The target was a protein from Bacteroidota, annotated as containing a gliding motility-associated C-terminal domain; the sequence used may be just one domain of it.

Target sequence: MIQNETEETEIRQPTFSIPNIFTPNGDNINDFFVIEQIPDIESSHLYIYNLSGRVLYEKMNYKNDWNGNHLPDGVYLYIYKFIYKGNEFIRKGTLTIKRR

Starting antibody Fv, heavy and light chains: VH: QVQLTESGPGLVAPSQSLSITCTVSGFSLTSADVHWVRQPPGKGLEWLVVIEPDGSTAYNSALKSRLSISKDNSKSQVFLKMNSLQTDDTAMYYCARLFNRYYWGQGTTLTVSS VL: DIELTQSPATLSVTPGDSVSLSCRASQSIGAYLHWYQQKSHESPRLLIKYAKYLQSGIPSRFSGSGSGTDFTLSINSVETEDFGMYFCQQSRLNPWTFGGGTKLEIK

The two are predicted to dock like this:
Amino acid sequence: MIQNETEETEIRQPTFSIPNIFTPNGDNINDFFVIEQIPDIESSHLYIYNLSGRVLYEKMNYKNDWNGNHLPDGVYLYIYKFIYKGNEFIRKGTLTIKRR
Amino acid sequence: QVQLTESGPGLVAPSQSLSITCTVSGFSLTSADVHWVRQPPGKGLEWLVVIEPDGSTAYNSALKSRLSISKDNSKSQVFLKMNSLQTDDTAMYYCARLFNRYYWGQGTTLTVSS
Amino acid sequence: DIELTQSPATLSVTPGDSVSLSCRASQSIGAYLHWYQQKSHESPRLLIKYAKYLQSGIPSRFSGSGSGTDFTLSINSVETEDFGMYFCQQSRLNPWTFGGGTKLEIK
């Protein structure tokens, strides 16, 4: 008798916050691009692009320590790839750097 | 039940072109990518190309000038074309889904010989 | 391209031995490393995805470890059904690449 295959429970994308703005002006308030840390992320890769698609920052296993460096105020794109419980997920969005 | 099945010509003369079809069942081509991978007799595996749900493609750079991939979502078919075949293109050709749950076809043998 | 170097090329063991197979990447691939078994005349069979996640239906004597550039597949107490070829594969960067393989054979 051939039994139906039983799949393991499907792993769904975890819920967590990635901001769309930070203010790296040195006042110790929102000076870094901070992605909410959650358990069970095995590996991550953060990319920051300008609007023309050029990679401006890339970091494997991002540590919430990027202050935008020399980049002008403006709108950028991010891609955040990560492995969670044996599956790869991708988050994409816009990111505004605003120092004032 | 997920299944991928390759269908190809078997024997082709040098300088000719290859066309191989992968027919999938048990999932939609709009929800998962499909890869082509080859294995020469007695040797290792070589990744060739992927087509993604949205139709985007990426190619092995060493073979890009000779490869093309396309699909027909409604027929659940993925098509691989390779031009300018030489004897060292002789291999088992697999189509596979290589994301989250991994499925391989049985493979189809291509022999390039005059 | 990311080169994956597997060692040893051949590993001769007696059933019951415990073994480790190495895969080294030419640059960091994080956890984007997968292990396959391939027996003669068969399609590859996924054992472990993302360095350490054992696939359903694969015996628990198989395990994976590593991150970055150095990865290990371990088989605790090899059984006769485990003999065959083992490949690693990276999915970090295009083109995806496979290692040259390790042959596990009976001593």

The starting site centered on target I83 through E88, a strand-and-loop segment gripped by light Y32, K49, Y50 and Y53 and heavy F99 and N100. Around it, target E7, E42 and E58 formed salt bridges with heavy R101, light K52 and light R92, respectively. Numbering runs sequentially along each chain rather than following an antibody scheme. All structures and binding effects described here were computed, not measured.

## Round 1: light 30

Light G30→I made the antibody less likely to bind, by the model. This CDR-L1 glycine had only grazed target S43 and M60, and the variant could not be placed reliably. A branched side chain may have crowded the site or restricted the loop's backbone.

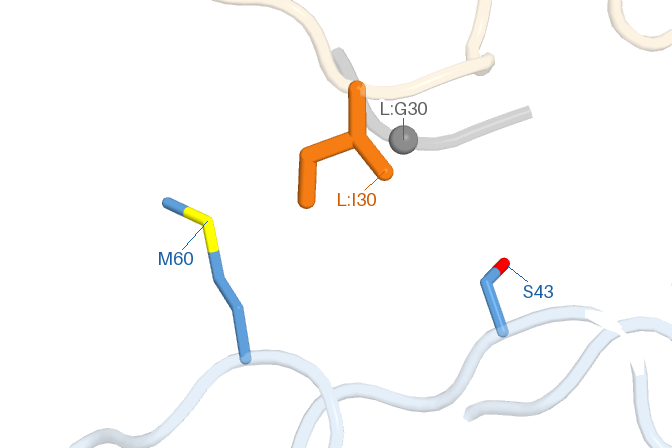
Light G30→I near target S43 and M60, with the old side chain gray, the new one orange and target residues blue. Dashes in these pictures mark polar contacts in a single prediction; a bond that most other predictions lack is treated as absent in the text.

## Round 2: light 53

Light Y53→L was predicted to destabilize the complex. The CDR-L2 tyrosine had hydrogen-bonded to target E42 and rested against E42, K85 and G86. Leucine offers neither a flat ring nor a polar group, which may explain why no dependable binding mode emerged.

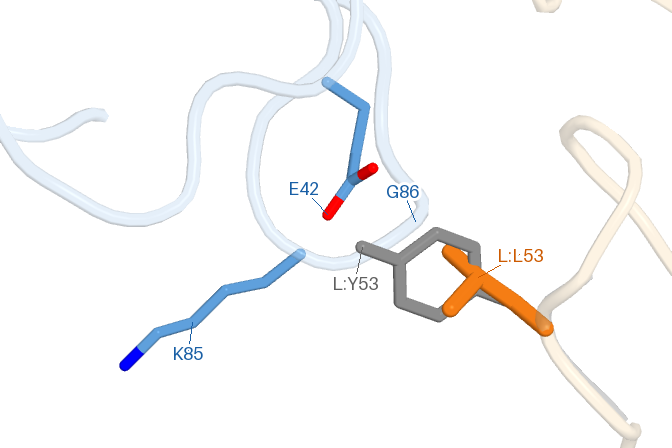
Light Y53→L, superimposed on the earlier pose, with target E42, K85 and G86.

## Round 3: light 32

With light Y32→F, the antibody was more likely to bind, by the model, and the variant became the current lead. Phenylalanine kept the tyrosine's contacts with target I83 and E88 and added M60, although light K52 stopped packing against target E42. The tyrosine had shown no hydrogen bond, so removing its hydroxyl plausibly spared the cost of burying an unpaired polar group.

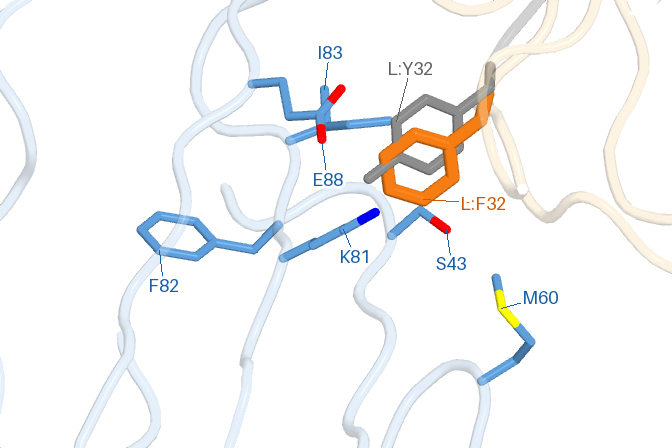
Light Y32→F among target S43, M60, K81, F82, I83 and E88.

## Round 4: heavy 100

Heavy N100→K was predicted to destabilize the complex severely. In the current lead, this CDR-H3 asparagine lay against target N87 and E88 and hydrogen-bonded to the E88 backbone. The lysine variant had no trustworthy pose. Despite the nearby acid, a long, charged side chain seemed a poor substitute for a short amide.

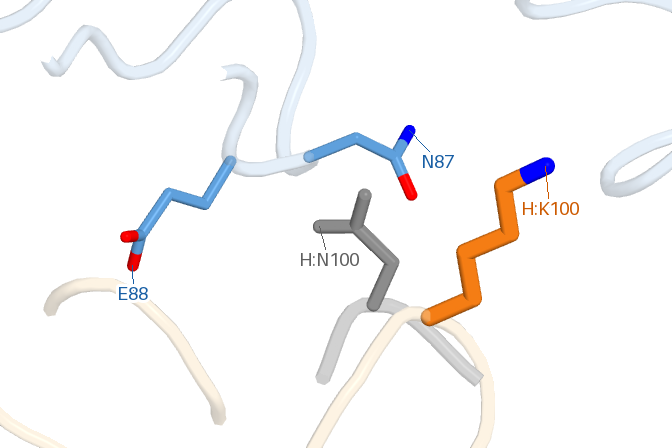
Heavy N100→K beside target N87 and E88.

## Round 5: heavy 101, light 50 and 53

Together, heavy R101→L, light Y50→H and light Y53→Q left the antibody far less likely to bind, by the model. Heavy R101 had touched target T9. Light Y50 had covered target I83, G86, N87 and E88, hydrogen-bonding to the last, while light Y53 held target E42. The variant's placement was uncertain, and no single mutation could be blamed.

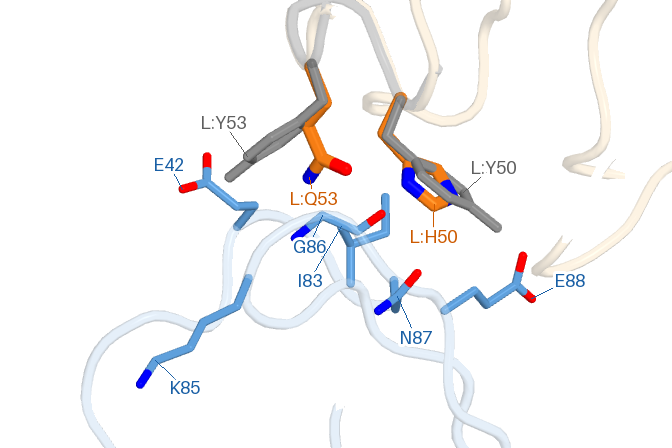
Light Y50→H and Y53→Q, superimposed on the earlier pose, with target E42, I83 and K85 through E88.

## Round 6: heavy 100

For heavy N100→D, the prediction was a strongly destabilized complex. Aspartate matches asparagine in size but cannot donate a side-chain hydrogen bond, and it would bring negative charge close to target E88. No convincing pose was found. With both charges disfavored, the neutral amide's bond to the target backbone appeared important.

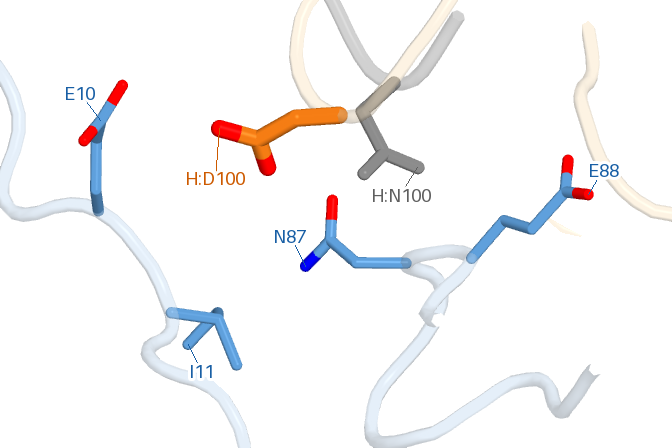
Heavy N100→D with target E10, I11, N87 and E88.

## Round 7: light 92

Light R92→L was predicted to stabilize the complex and was carried forward. The CDR-L3 arginine had leaned on target H45 and M60 and formed a salt bridge with E58. Leucine gave up the bridge but kept both packing partners, and in a shifted pose its backbone hydrogen-bonded to target K81. A compact hydrophobic group apparently suited this patch better than a flexible, charged one.

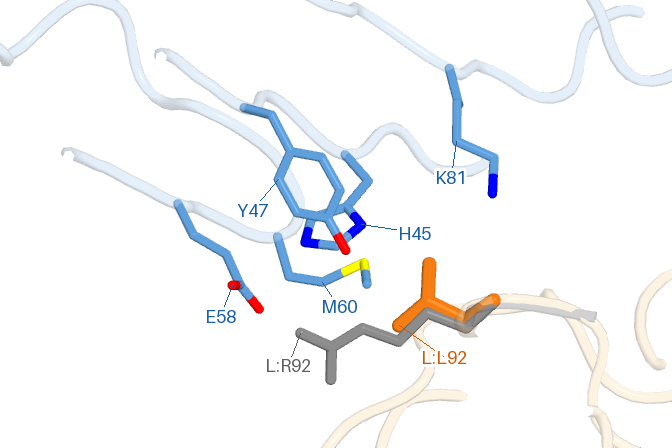
Light R92→L with target H45, Y47, E58, M60 and K81.

## Round 8: heavy 101

Heavy R101→Y gave an antibody more likely to bind, by the model, and took over as the current lead. Arginine's partners had varied between designs, and by now it merely rested on target E8. Tyrosine packed against both E8 and I11 and hydrogen-bonded to the T9 backbone. Heavy R97 also gained a salt bridge with target E8, and heavy N100 reached I11, suggesting that the ring helped settle the target's N-terminal loop against CDR-H3.

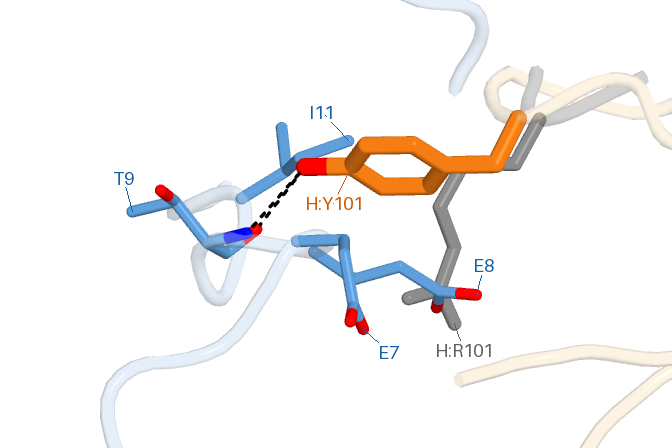
Heavy R101→Y along target E7, E8, T9 and I11.

## Round 9: light 32

Light F32→Y was predicted to destabilize the complex greatly. Phenylalanine had nestled among target S43, K81, I83 and E88, whereas tyrosine retained only the last two. Heavy R97, F99 and N100 also lost their respective contacts with target E8, I90 and I11. As in round 3, the pocket seemed to disfavor a hydroxyl.

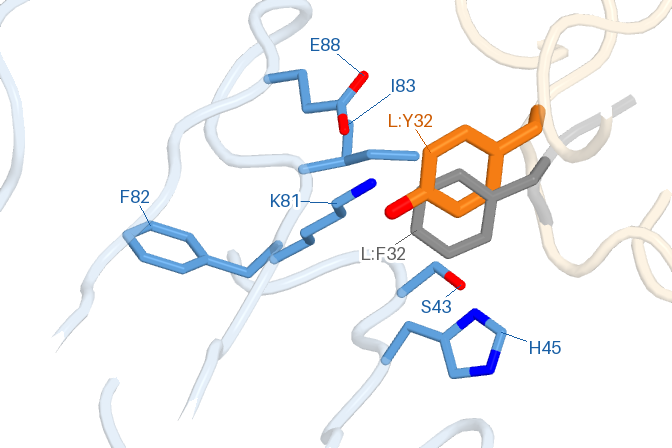
Light F32→Y among target S43, H45, K81, F82, I83 and E88.

## Round 10: light 32

After light F32→G, the antibody was much less likely to bind, by the model. Glycine removed the ring that had touched target S43, K81, I83 and E88, and the complex could no longer be modelled with confidence. The pocket probably needed filling as well as a nonpolar occupant.

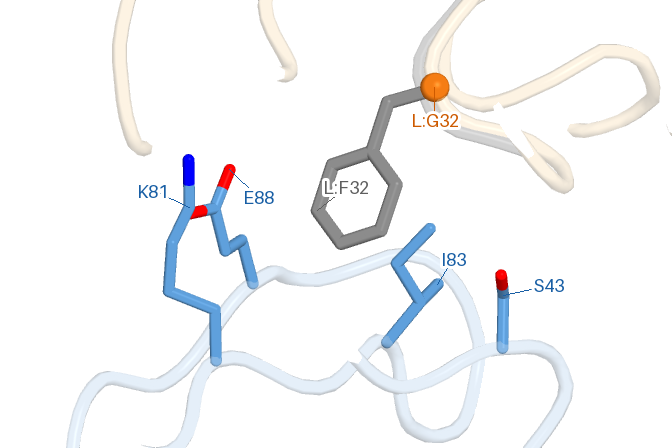
Light F32→G, superimposed on the earlier pose, with target S43, K81, I83 and E88.

## Round 11: heavy 101, light 29 and 30

Heavy Y101→A, light I29→T and light G30→V were jointly predicted to destabilize the complex sharply. Alanine lacked the ring and hydroxyl with which heavy Y101 had engaged target E8, T9 and I11. Both light residues had only brushed target M60, with light G30 also near target S43. Losing the tyrosine was a plausible cause, but round 1 cast suspicion on the valine too, and no reliable pose was available to inspect.

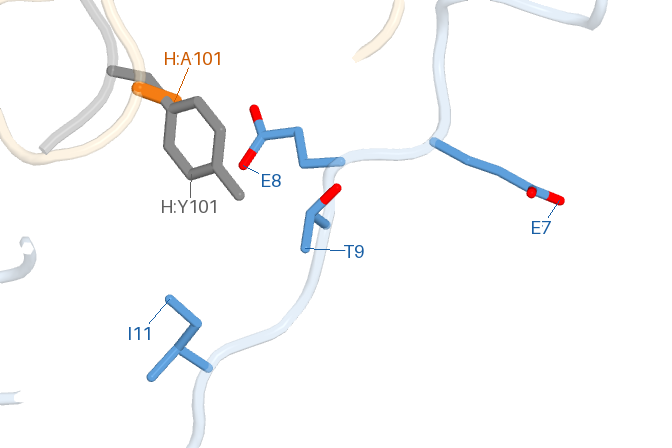
Heavy Y101→A with target E7, E8, T9 and I11.

## Round 12: light 50

Light Y50→P left the antibody about as likely to bind, by the model, so the current lead stayed. Proline kept contact with target I83 and G86 but lost N87 and E88, including the hydrogen bond. As the pose moved, heavy F99 picked up target F89 and heavy N100 engaged E88, while several heavy-chain contacts with target E8 and I11 disappeared. These gains and losses may have cancelled out.

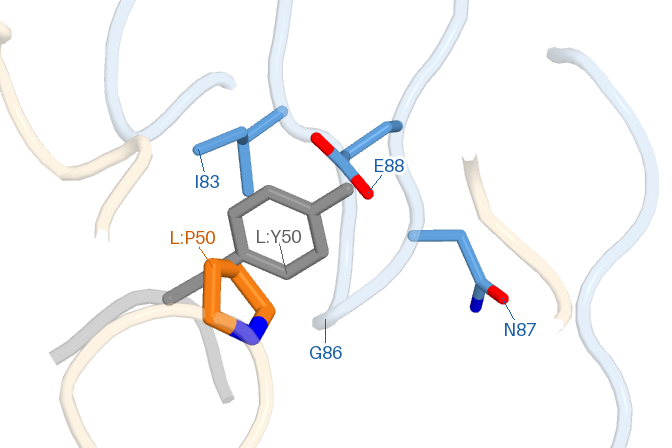
Light Y50→P with target I83, G86, N87 and E88.

## Round 13: light 52

A large destabilization of the complex was predicted for light K52→E. Lysine had formed a salt bridge with target E42, and glutamate put a like charge there instead. Repulsion probably drove the accompanying change in pose, in which heavy N100 and Y101 lost target I11 and heavy Y103 lost its hydrogen bond to target E8.

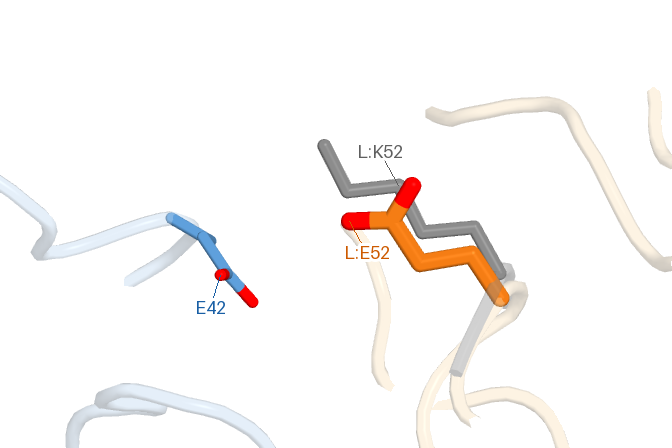
Light K52→E beside target E42.

## Round 14: heavy 102, light 53 and 93

Combining heavy Y102→F, light Y53→H and light L93→T was predicted to stabilize the complex, and all three mutations entered the current lead. Heavy 102 had no consistent target contact before or after. Light H53 preserved the hydrogen bond to target E42 and packed against E42 and G86, giving up K85. Light T93 only skimmed target Y47, on which leucine had rested.

Elsewhere, heavy N100 gained packing against target E88, light Y50 lost target G86, and light K52 lost its salt bridge. These mixed changes did not clearly explain the gain, and none of the mutations had been tested alone.

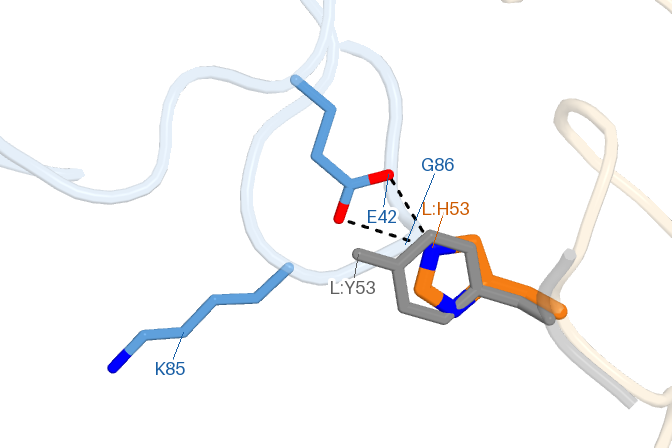
Light Y53→H with target E42, K85 and G86.

## Round 15: heavy 101, light 30 and 31

With heavy Y101→F, light G30→R and light A31→N, the antibody became far less likely to bind, by the model. Phenylalanine lacked the hydroxyl for bonding to the target T9 backbone. Arginine added bulk where glycine had just reached target S43 and M60, and asparagine replaced an alanine whose backbone bonded to S43. The pose was too uncertain to separate these possible causes.

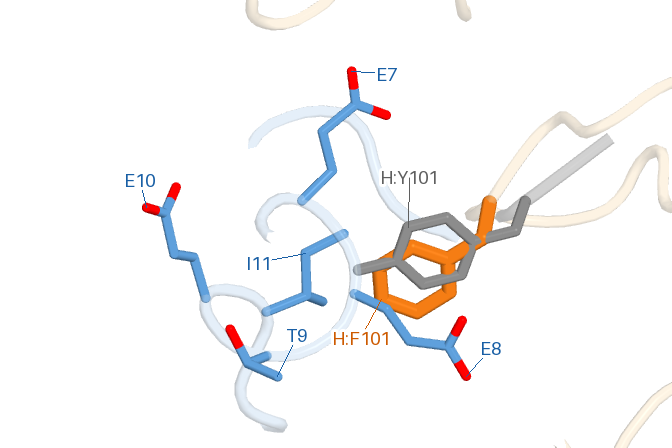
Heavy Y101→F along target E7 through I11.

## The final design

The best design overall came from round 14 and carried heavy R101→Y and Y102→F with light Y32→F, Y53→H, R92→L and L93→T. By the model, it was far more likely to bind than the starting antibody, and its interface was predicted with confidence.

Final sequence: VH: QVQLTESGPGLVAPSQSLSITCTVSGFSLTSADVHWVRQPPGKGLEWLVVIEPDGSTAYNSALKSRLSISKDNSKSQVFLKMNSLQTDDTAMYYCARLFNYFYWGQGTTLTVSS VL: DIELTQSPATLSVTPGDSVSLSCRASQSIGAFLHWYQQKSHESPRLLIKYAKHLQSGIPSRFSGSGSGTDFTLSINSVETEDFGMYFCQQSLTNPWTFGGGTKLEIK

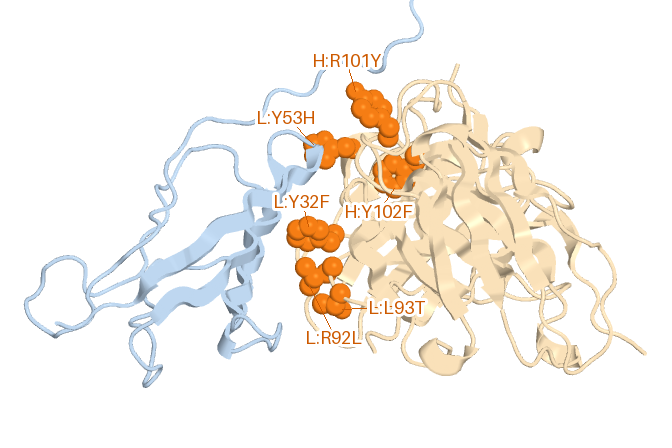
The whole final complex, with the target pale blue, the antibody pale orange and side chains that differ from the start as orange spheres.

## What this target wants

The predictions favored phenylalanine at light 32, filling the pocket of target S43, K81, I83 and E88, and hydrophobic leucine at light 92 against target H45 and M60. In CDR-H3, they favored neutral asparagine at heavy 100, bonded to the target E88 backbone, and tyrosine at heavy 101 along target E8, T9 and I11. At light 53, a ring able to hydrogen-bond to target E42 appeared suitable. Light 50 tolerated proline despite the tyrosine's broad contacts, and the salt bridges to target E42 and E58 seemed dispensable.

The predictions argued against a hydroxyl or an empty space at light 32, either charge at heavy 100, an acid at light 52 and leucine at light 53. Bulk at light 30 also looked unfavorable, although only isoleucine was tested there on its own.